The target is a response regulator from Hymenobacteraceae, possibly one domain of the full protein, and the binder is an 84-residue minibinder.

Target sequence: MERIKCVLVVDDDHSANFITKKIISRVDCTEEVLVALNGAEALSILQERCVAGSTKPCPQLILLDVKMPVMDGFEFLRNYEMLALEESQKPVIIMLSTSTNPKDLQQAQEFHIGEFLNKPLRVSQLEQLLEKYFNLDPTSTLQESN

Starting binder sequence: MAERIDRLADRLLDLLMEAFDKYEEAQRAGDGRAAFYYEQFKRINGVLGYVAPVLKAGLPEEELEREYAFIYRLYREFKRALSQ

The two are predicted to dock like this:
């Protein structure tokens, strides 16, 4: 499978982060995985990486938890929009929650996110996201080496 | 030994997904076992949370062998529980 360069996981739960990184590793979909423990850390990473002249890739996919201390997922989205990233650098943002309620779903619709999914993220869901947003074939058993 | 523990974590992840799938199916069907599957999901999630620091700690091989044996026993218990 062809790989994207960088995935950013934003979640304050260390067990969830370990599990998500295992799922990402199993799909082998990215060269780098970054972890932020809250929205503020996630913003700091974007501000460092998504600028002209950066030697490190800007995240292309963000897996964003809804509820976190310091800065939650919706607060992150508000601040992220203010960064005004160039369209070519904008990540696909997937929100993850342990449960979905109508208010969270309605609030999520106010932002340009890819999808709102329940935790845990499954291998098949990640494969579907990669195909949908990055045109990567999840069923390929052959990987072309460059 | 750390590689064996990492592979065991992959097997625990398979059980975690199985437990959650069974929970969702049971919940949709009104099956009385929904709570049982969710409990297994929570327990497996907890064991995966335990494995993460074990892999990062740089433990001596003898300690890693003891950790593997402990985690493997839990894996077998979860596998059996989900087969019921």
């Amino acid at each position: 499978m062809e790989r994207i360069k960088c995935v950013l996981v934003v979640d304050d739960d260390h067990s969830a982060n370990f599990i998500t990184k295992k799922i990402i590793s199993r799909v082998d979909c990215t060269e780098e995985v970054l972890v932020a423990l809250n929205g503020a850390e996630a913003l700091s990473i974007l501000q460092e990486r998504c600028v002209a002249g950066s030697t490190k890739p800007c995240p292309q996919l963000i897996l964003l938890d809804v509820k976190m201390p310091v800065m939650d997922g919706f607060e992150f989205l508000r601040n992220y929009e203010m960064l005004a990233l160039e369209e070519s650098q904008k990540p696909v943002i997937i929100m993850l929650s342990t449960s979905t309620n109508p208010k969270d779903l309605q609030q999520a619709q106010e932002f340009h996110i890819g999808e709102f999914l329940n935790k845990p993220l499954r291998v098949s869901q990640l494969e579907q996201l990669l195909e949908k947003y990055f045109n990567l074939d999840p069923t390929s058993t052959l990987q072309e080496s460059n | 030994m750390a590689e064996r523990i990492d592979r065991l974590a992959d097997r625990l992840l398979d059980l975690l997904m199985e437990a959650f799938d069974k929970y969702e199916e049971a919940q949709r069907a009104g099956d009385g076992r929904a709570a049982f599957y969710y409990e297994q999901f929570k327990r497996i999630n907890g064991v995966l949370g335990y494995v993460a620091p074990v892999l990062k700690a740089g433990l001596p091989e003898e300690e890693l062998e003891r950790e593997y044996a402990f985690i493997y026993r839990l894996y077998r218990e979860f596998k059996r529980a989900l087969s019921q």

Every structure and every binding effect described here is computed, and none has been measured.

The first candidate carries the mutation F70Y in helix 3 of the binder. In the starting design, which is the first parent sequence, F70 has no lasting contact with the target. The mutation leaves predicted affinity about where it was, so the parent sequence is kept. Y70 also makes no steady contact. Elsewhere in the model, the binder's M17 gains packing against the target's P120 while L13 loses its packing on K22. A hydroxyl added away from the interface probably has little to act on.

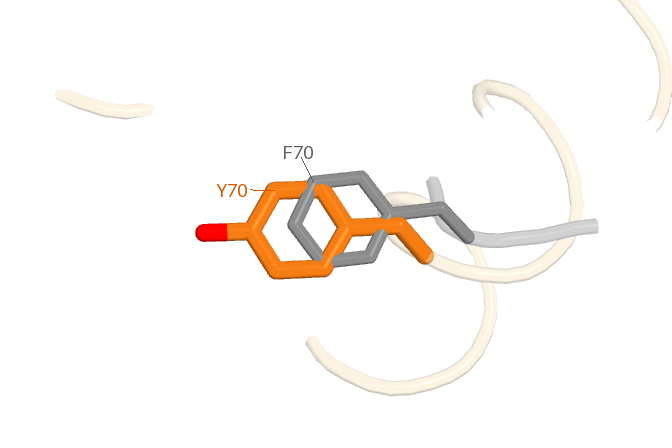
Close-up of F70Y, with the old side chain in gray and the new one in orange; target residues are blue in these close-ups, but none is close enough to be drawn here. Throughout, dashed lines are the polar contacts of just the one model drawn; a bond that most other predictions lack is treated as absent in the text.

The next candidate joins two mutations, F20Y + G49A. F20, in helix 1, packs against the target's P120, and G49, in helix 2, only grazes S15. The pair is a far poorer predicted binder than the parent sequence, which therefore stands. The model gives no dependable placement for either new residue, so the contacts cannot explain the drop. Nor can the loss be assigned to the tyrosine or to the alanine, since the two arrive together.

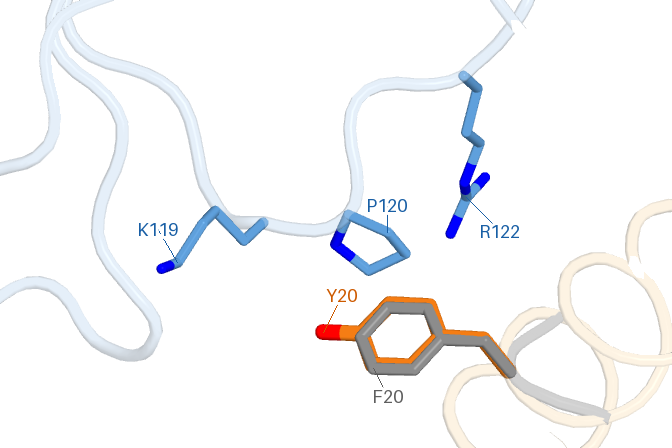
Close-up of F20Y, laid onto the earlier design's pose, with the target's K119, P120 and R122.

D14E follows, again in helix 1. D14 forms a salt bridge with the target's R26. The longer glutamate keeps the negative charge, yet the candidate underperforms the parent sequence by a wide margin in silico and is not carried forward. No reliable pose emerges for E14, so its fate at R26 is unknown. As charge is unchanged, the likeliest culprit is the extra length of the side chain.

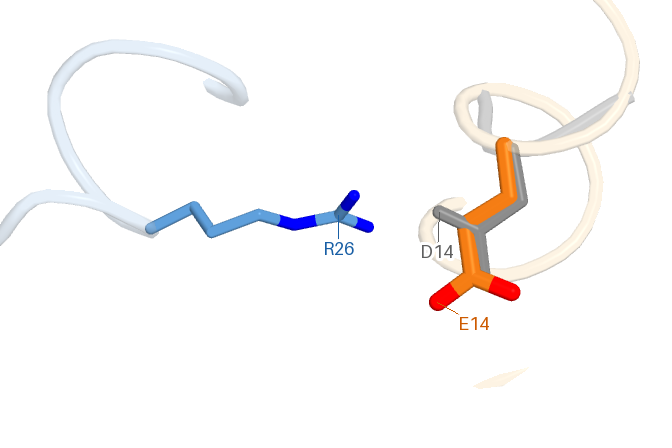
Close-up of D14E, laid onto the earlier design's pose, with the target's R26.

In M17L, the mutation replaces a flexible hydrophobic residue of helix 1 that packs on the target's I23. Predicted affinity rises, and L17 becomes part of the parent sequence. The leucine packs on P120 instead of I23, while the binder's K56 now lies near the target's K21, two positive charges close together. The gain perhaps reflects a good hydrophobic fit between leucine and P120, though one contact traded for another does not prove it.

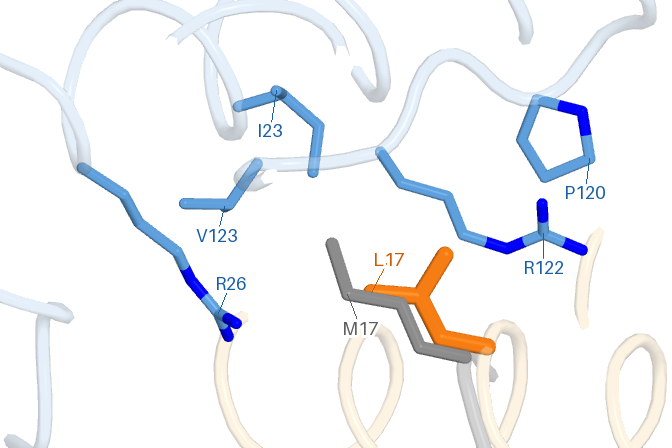
Close-up of M17L, with the target's I23, R26, P120, R122 and V123.

L16Y changes the neighboring position in helix 1, where L16 packs on the target's I19. This candidate outperforms its parent sequence by a large margin in silico, and Y16 is carried forward. The tyrosine keeps the contact with I19 and adds one with P120, and K56 no longer sits close to K21. A plausible reason is size: the larger aromatic side chain can cover two hydrophobic target residues where leucine covered one.

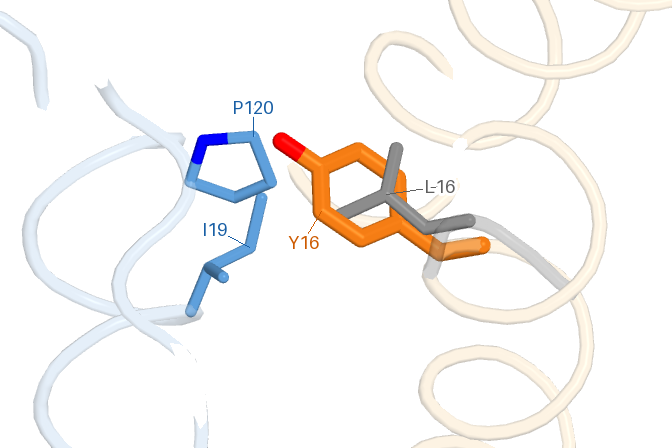
Close-up of L16Y, with the target's I19 and P120.

Two mutations in helix 2 come together next, P53S + K56E. Neither P53 nor K56 has a steady contact in the parent sequence. The double mutant is the better predicted binder, and both changes are kept. S53 and E56 each come only marginally within reach of the target's H14, while the unchanged A52 now packs on it. Replacing a positive charge with a negative one may suit a region where the target displays K21, but the two mutations are not separated, so neither can be credited alone.

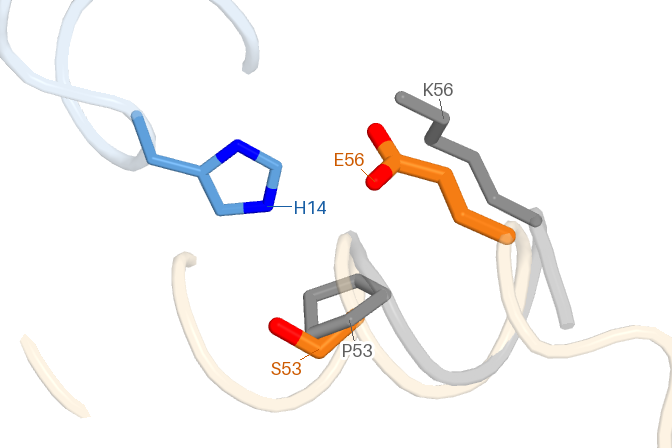
Close-up of P53S and K56E, with the target's H14.

F20D returns to helix 1, this time as a single mutation. F20 still packs on P120 in the parent sequence. Predicted affinity falls steeply, and F20 is retained. D20 is by no means idle: it forms a salt bridge with the target's R122, packs on it, and hydrogen-bonds to both the backbone and the side chain of S124. The whole binder shifts, however, and D10, L13 and L17 lose packing on K22, I23 and P120 respectively, while L17 picks up V123. The new polar contacts apparently do not repay the lost hydrophobic ones.

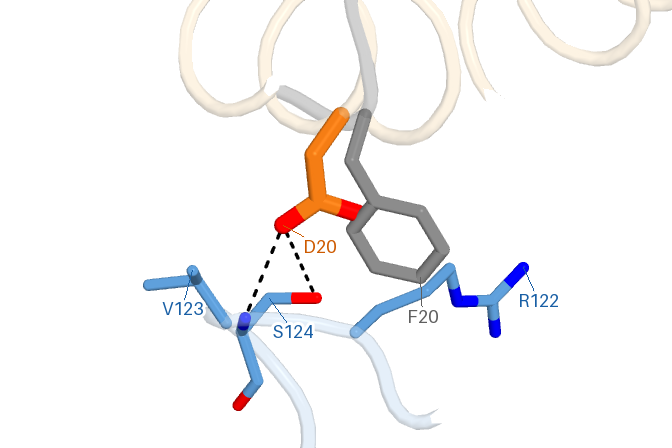
Close-up of F20D, with the old binder laid onto the new pose and the target's R122, V123 and S124.

A52E places an acid in helix 2, where the small A52 packs on the target's H14 and F18. The candidate is a poorer predicted binder, so the parent sequence is unchanged. E52 keeps its packing on F18 and gains a salt bridge with K21, but the contact with H14 disappears. A long, charged side chain is probably a poor substitute for a small apolar one beside F18, even with a lysine in reach.

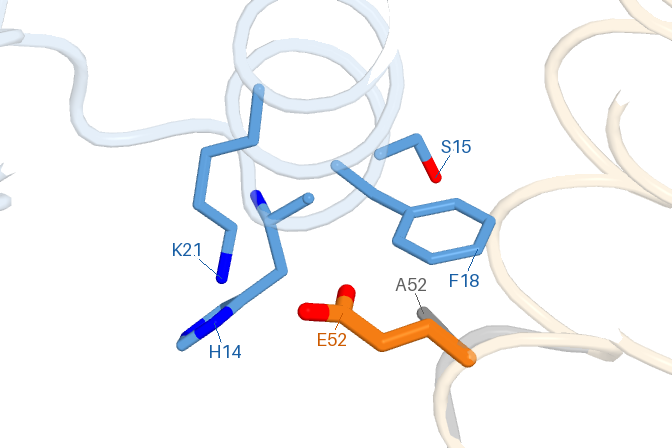
Close-up of A52E, with the target's H14, S15, F18 and K21.

With L48M, one hydrophobic side chain in helix 2 replaces another. L48 packs on the target's F18 and I19. The prediction barely distinguishes this candidate from the parent sequence, which remains in place. M48 packs on the same two residues, and the similar size and apolar character of the two side chains probably account for the result.

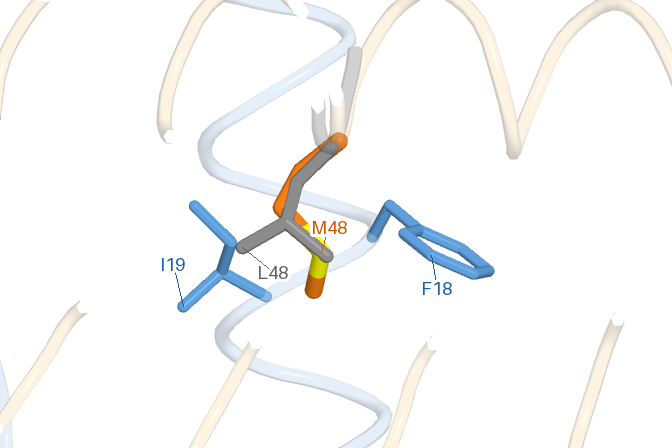
Close-up of L48M, with the target's F18 and I19.

A9Y enlarges a small residue of helix 1 that packs on the target's F18. In silico, the candidate underperforms the parent sequence, and A9 stays. Y9 still packs on F18 and also reaches K22, while E56 gains packing on F18 and a hydrogen bond to H14. Against this, L13 loses I23, L48 loses F18, and the backbone of G49 loses its hydrogen bond to S15. The bulk of the tyrosine probably disturbs neighbors that were already well placed.

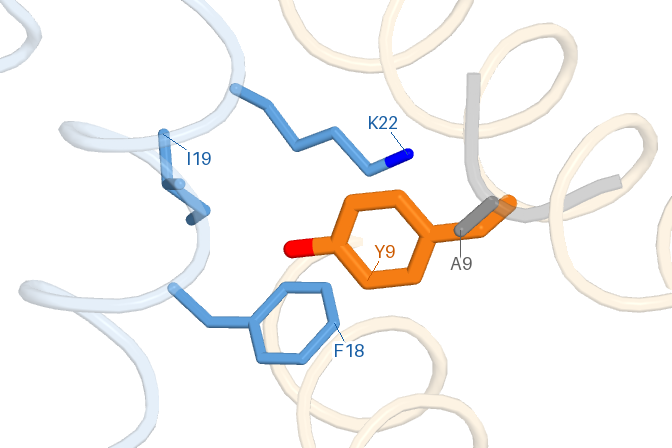
Close-up of A9Y, with the target's F18, I19 and K22.

The mutation G49L puts a large side chain on a residue of helix 2 that has none. In the parent sequence, the backbone of G49 hydrogen-bonds to the target's S15. Predicted affinity falls with the leucine, and G49 is kept. L49 packs on H14 and S15, and N45 gains a hydrogen bond to S15, but the backbone hydrogen bond is gone, as are the packing of F41 on P120 and of A52 on H14. There is probably too little room here for a bulky side chain.

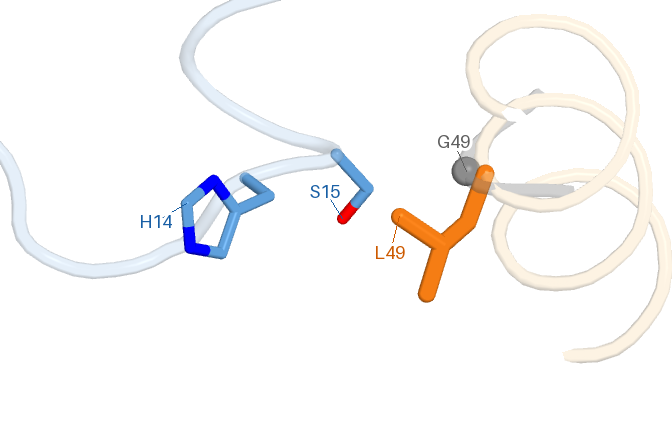
Close-up of G49L, with the target's H14 and S15.

S53D revisits a helix 2 position where S53 makes only a slight contact with the target's H14. The candidate ranks level with the parent sequence, and the serine remains. D53 does form a hydrogen bond to H14, yet this brings no visible benefit. One polar contact may simply add little here.

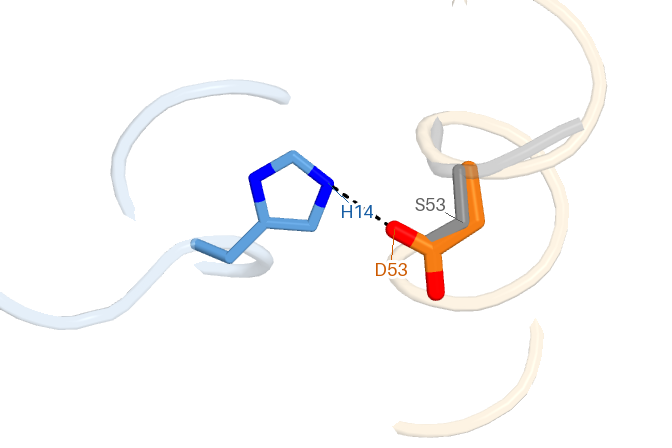
Close-up of S53D, with the target's H14.

I44L + G46T alters two more residues of helix 2, neither of which has a steady contact with the target. Predicted affinity is essentially unmoved, and neither mutation is adopted. L44 and T46 remain without lasting contacts. V51 no longer packs on F18 in this model, a loss that goes with no clear penalty. The near-tie is unsurprising for changes away from the contact surface.

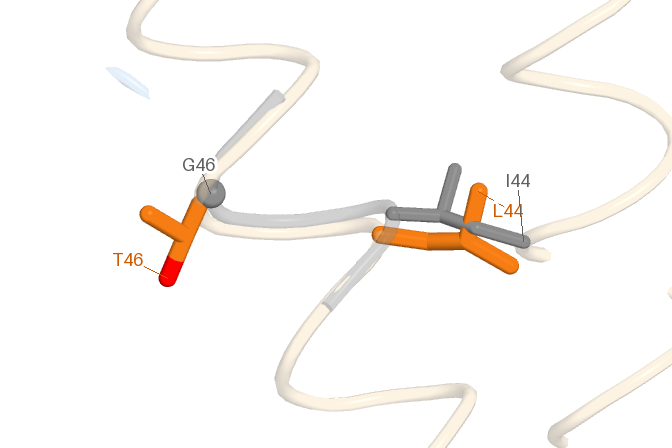
Close-up of I44L and G46T; no target residue is close enough to be drawn.

E25A + R66A removes one charge from helix 1 and another from helix 3, both on side chains without steady target contacts. The double mutant performs much as the parent sequence does in silico, so E25 and R66 stay. The alanines touch nothing on the target either, and these charges probably matter little to the predicted interface.

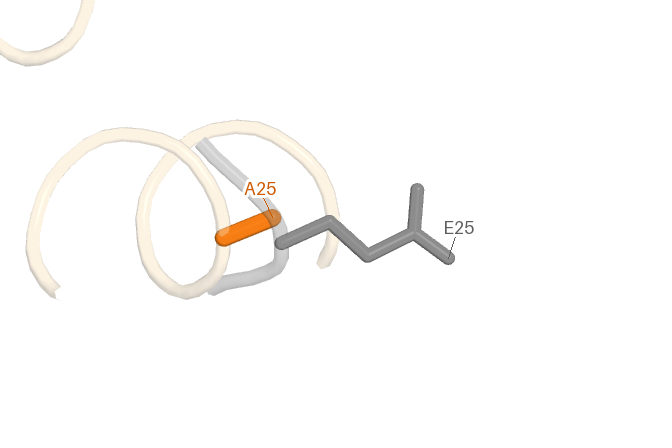
Close-up of E25A; no target residue is close enough to be drawn.

F41H exchanges one aromatic ring for a more polar one in helix 2, where F41 packs on P120. As a predicted binder, the candidate is neither clearly better nor clearly worse, and the parent sequence carries on with F41. H41 makes only glancing contact with P120. Other residues also cover this proline, Y16, L17 and F20 among them, which may be why the weaker contact costs so little.

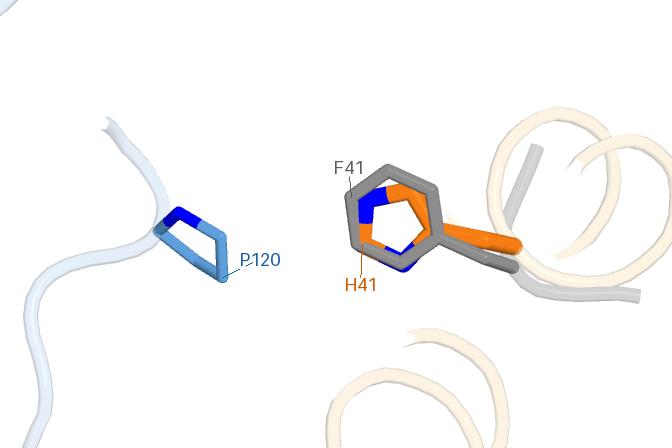
Close-up of F41H, with the target's P120.

In E3R + F20D, a charge reversal near the start of helix 1 accompanies the aspartate at position 20. E3 has no steady target contact, whereas F20 packs on P120. The candidate is a far poorer predicted binder than the parent sequence, which is retained. R3 still touches nothing consistently. D20 forms a salt bridge with R122, and E56 packs on and hydrogen-bonds to H14, but L17 loses P120 and L48 loses F18. F20D alone gave a similarly large drop, so the lost hydrophobic packing is again the likely cause.

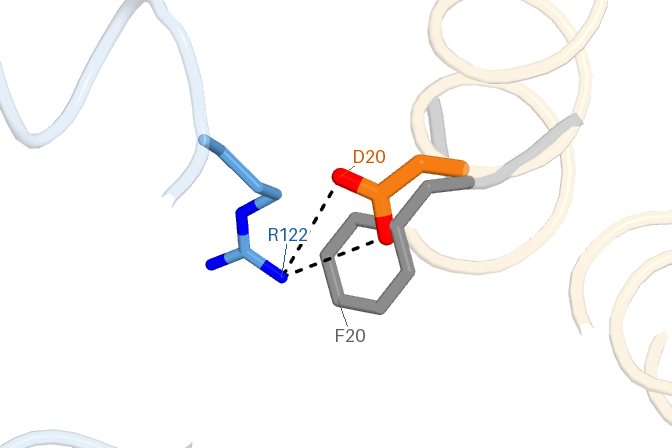
Close-up of F20D, with the old binder laid onto the new pose and the target's R122.

A52R tests a positive charge at the helix 2 position where A52 packs on H14 and F18. Predicted affinity falls, and the alanine is kept. R52 packs on the same two target residues, but the backbone hydrogen bond from G49 to S15 is lost. Since glutamate also fared worse here, the sign of the charge is probably not the whole problem; length and polarity are shared by both replacements.

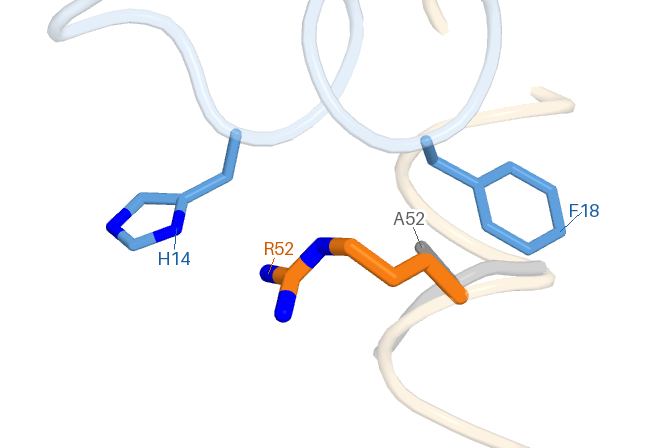
Close-up of A52R, with the target's H14 and F18.

The last candidate is F20D + V51T. F20 packs on P120, and V51, in helix 2, packs on F18. It falls far behind the parent sequence in silico, and neither mutation is kept. D20 engages R122 through a salt bridge, packing and a backbone hydrogen bond, and its side chain hydrogen-bonds to the backbone of S124. T51 has no steady contact. The pose shifts: Y16 trades I19 for I23 and the backbone of L121, L17 gains R26, and D10 and L13 lose K22 and I23. F20D is damaging by itself, so the share due to V51T cannot be read from this pair.

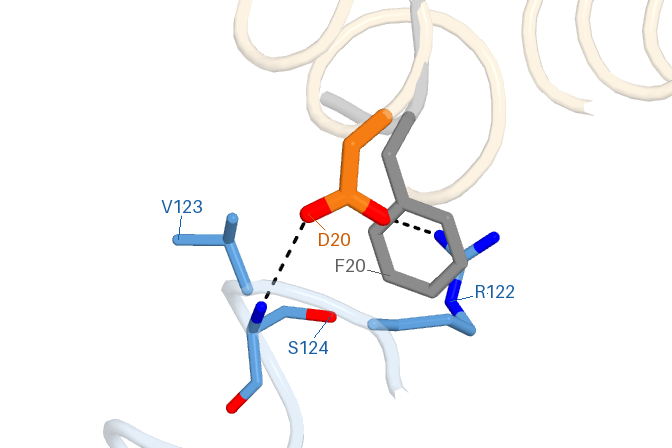
Close-up of F20D, with the old binder laid onto the new pose and the target's R122, V123 and S124.

The best design overall is therefore the parent sequence that carries M17L, L16Y, P53S and K56E, and it is a far better predicted binder than the starting design.

Final binder sequence: MAERIDRLADRLLDLYLEAFDKYEEAQRAGDGRAAFYYEQFKRINGVLGYVASVLEAGLPEEELEREYAFIYRLYREFKRALSQ

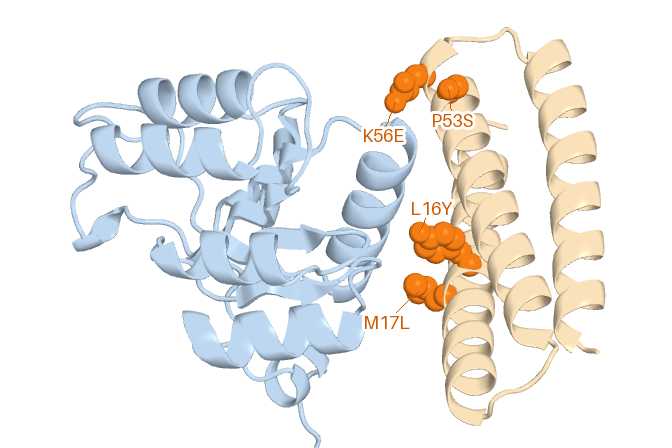
The whole final complex, with the target in pale blue, the binder in pale orange, and the side chains that differ from the start shown as orange spheres.

Taken together, the predictions favor a binder that sets hydrophobic side chains against F18, I19, I23 and P120 of the target, and acids against its K22, R26 and R122. In helix 1, position 20 should stay phenylalanine: aspartate fails there every time despite its bond to R122, and tyrosine remains in doubt because it was only tried with G49A. Position 16 favors a large aromatic residue that spans I19 and P120, and position 17 favors leucine over methionine. D14 is best left as aspartate opposite R26, since even glutamate is predicted to be much worse. D6, D10 and D21 make similar charged contacts, with K22, R26 and R122, but were never varied, so their importance is only inferred.

Where the helices lie close to F18, H14 and S15, small residues are favored: alanine at 9 and 52, glycine at 49. Bulk at any of the three, or charge at 52, lowers predicted affinity even when it brings new contacts. Position 48 accepts leucine or methionine, and position 41 tolerates histidine. Serine at 53 and glutamate at 56 are favored only as a pair, with aspartate at 53 doing equally well. The broader lesson is that a new salt bridge or hydrogen bond is not a gain in itself; in these models it rarely makes up for hydrophobic packing that is lost or disturbed.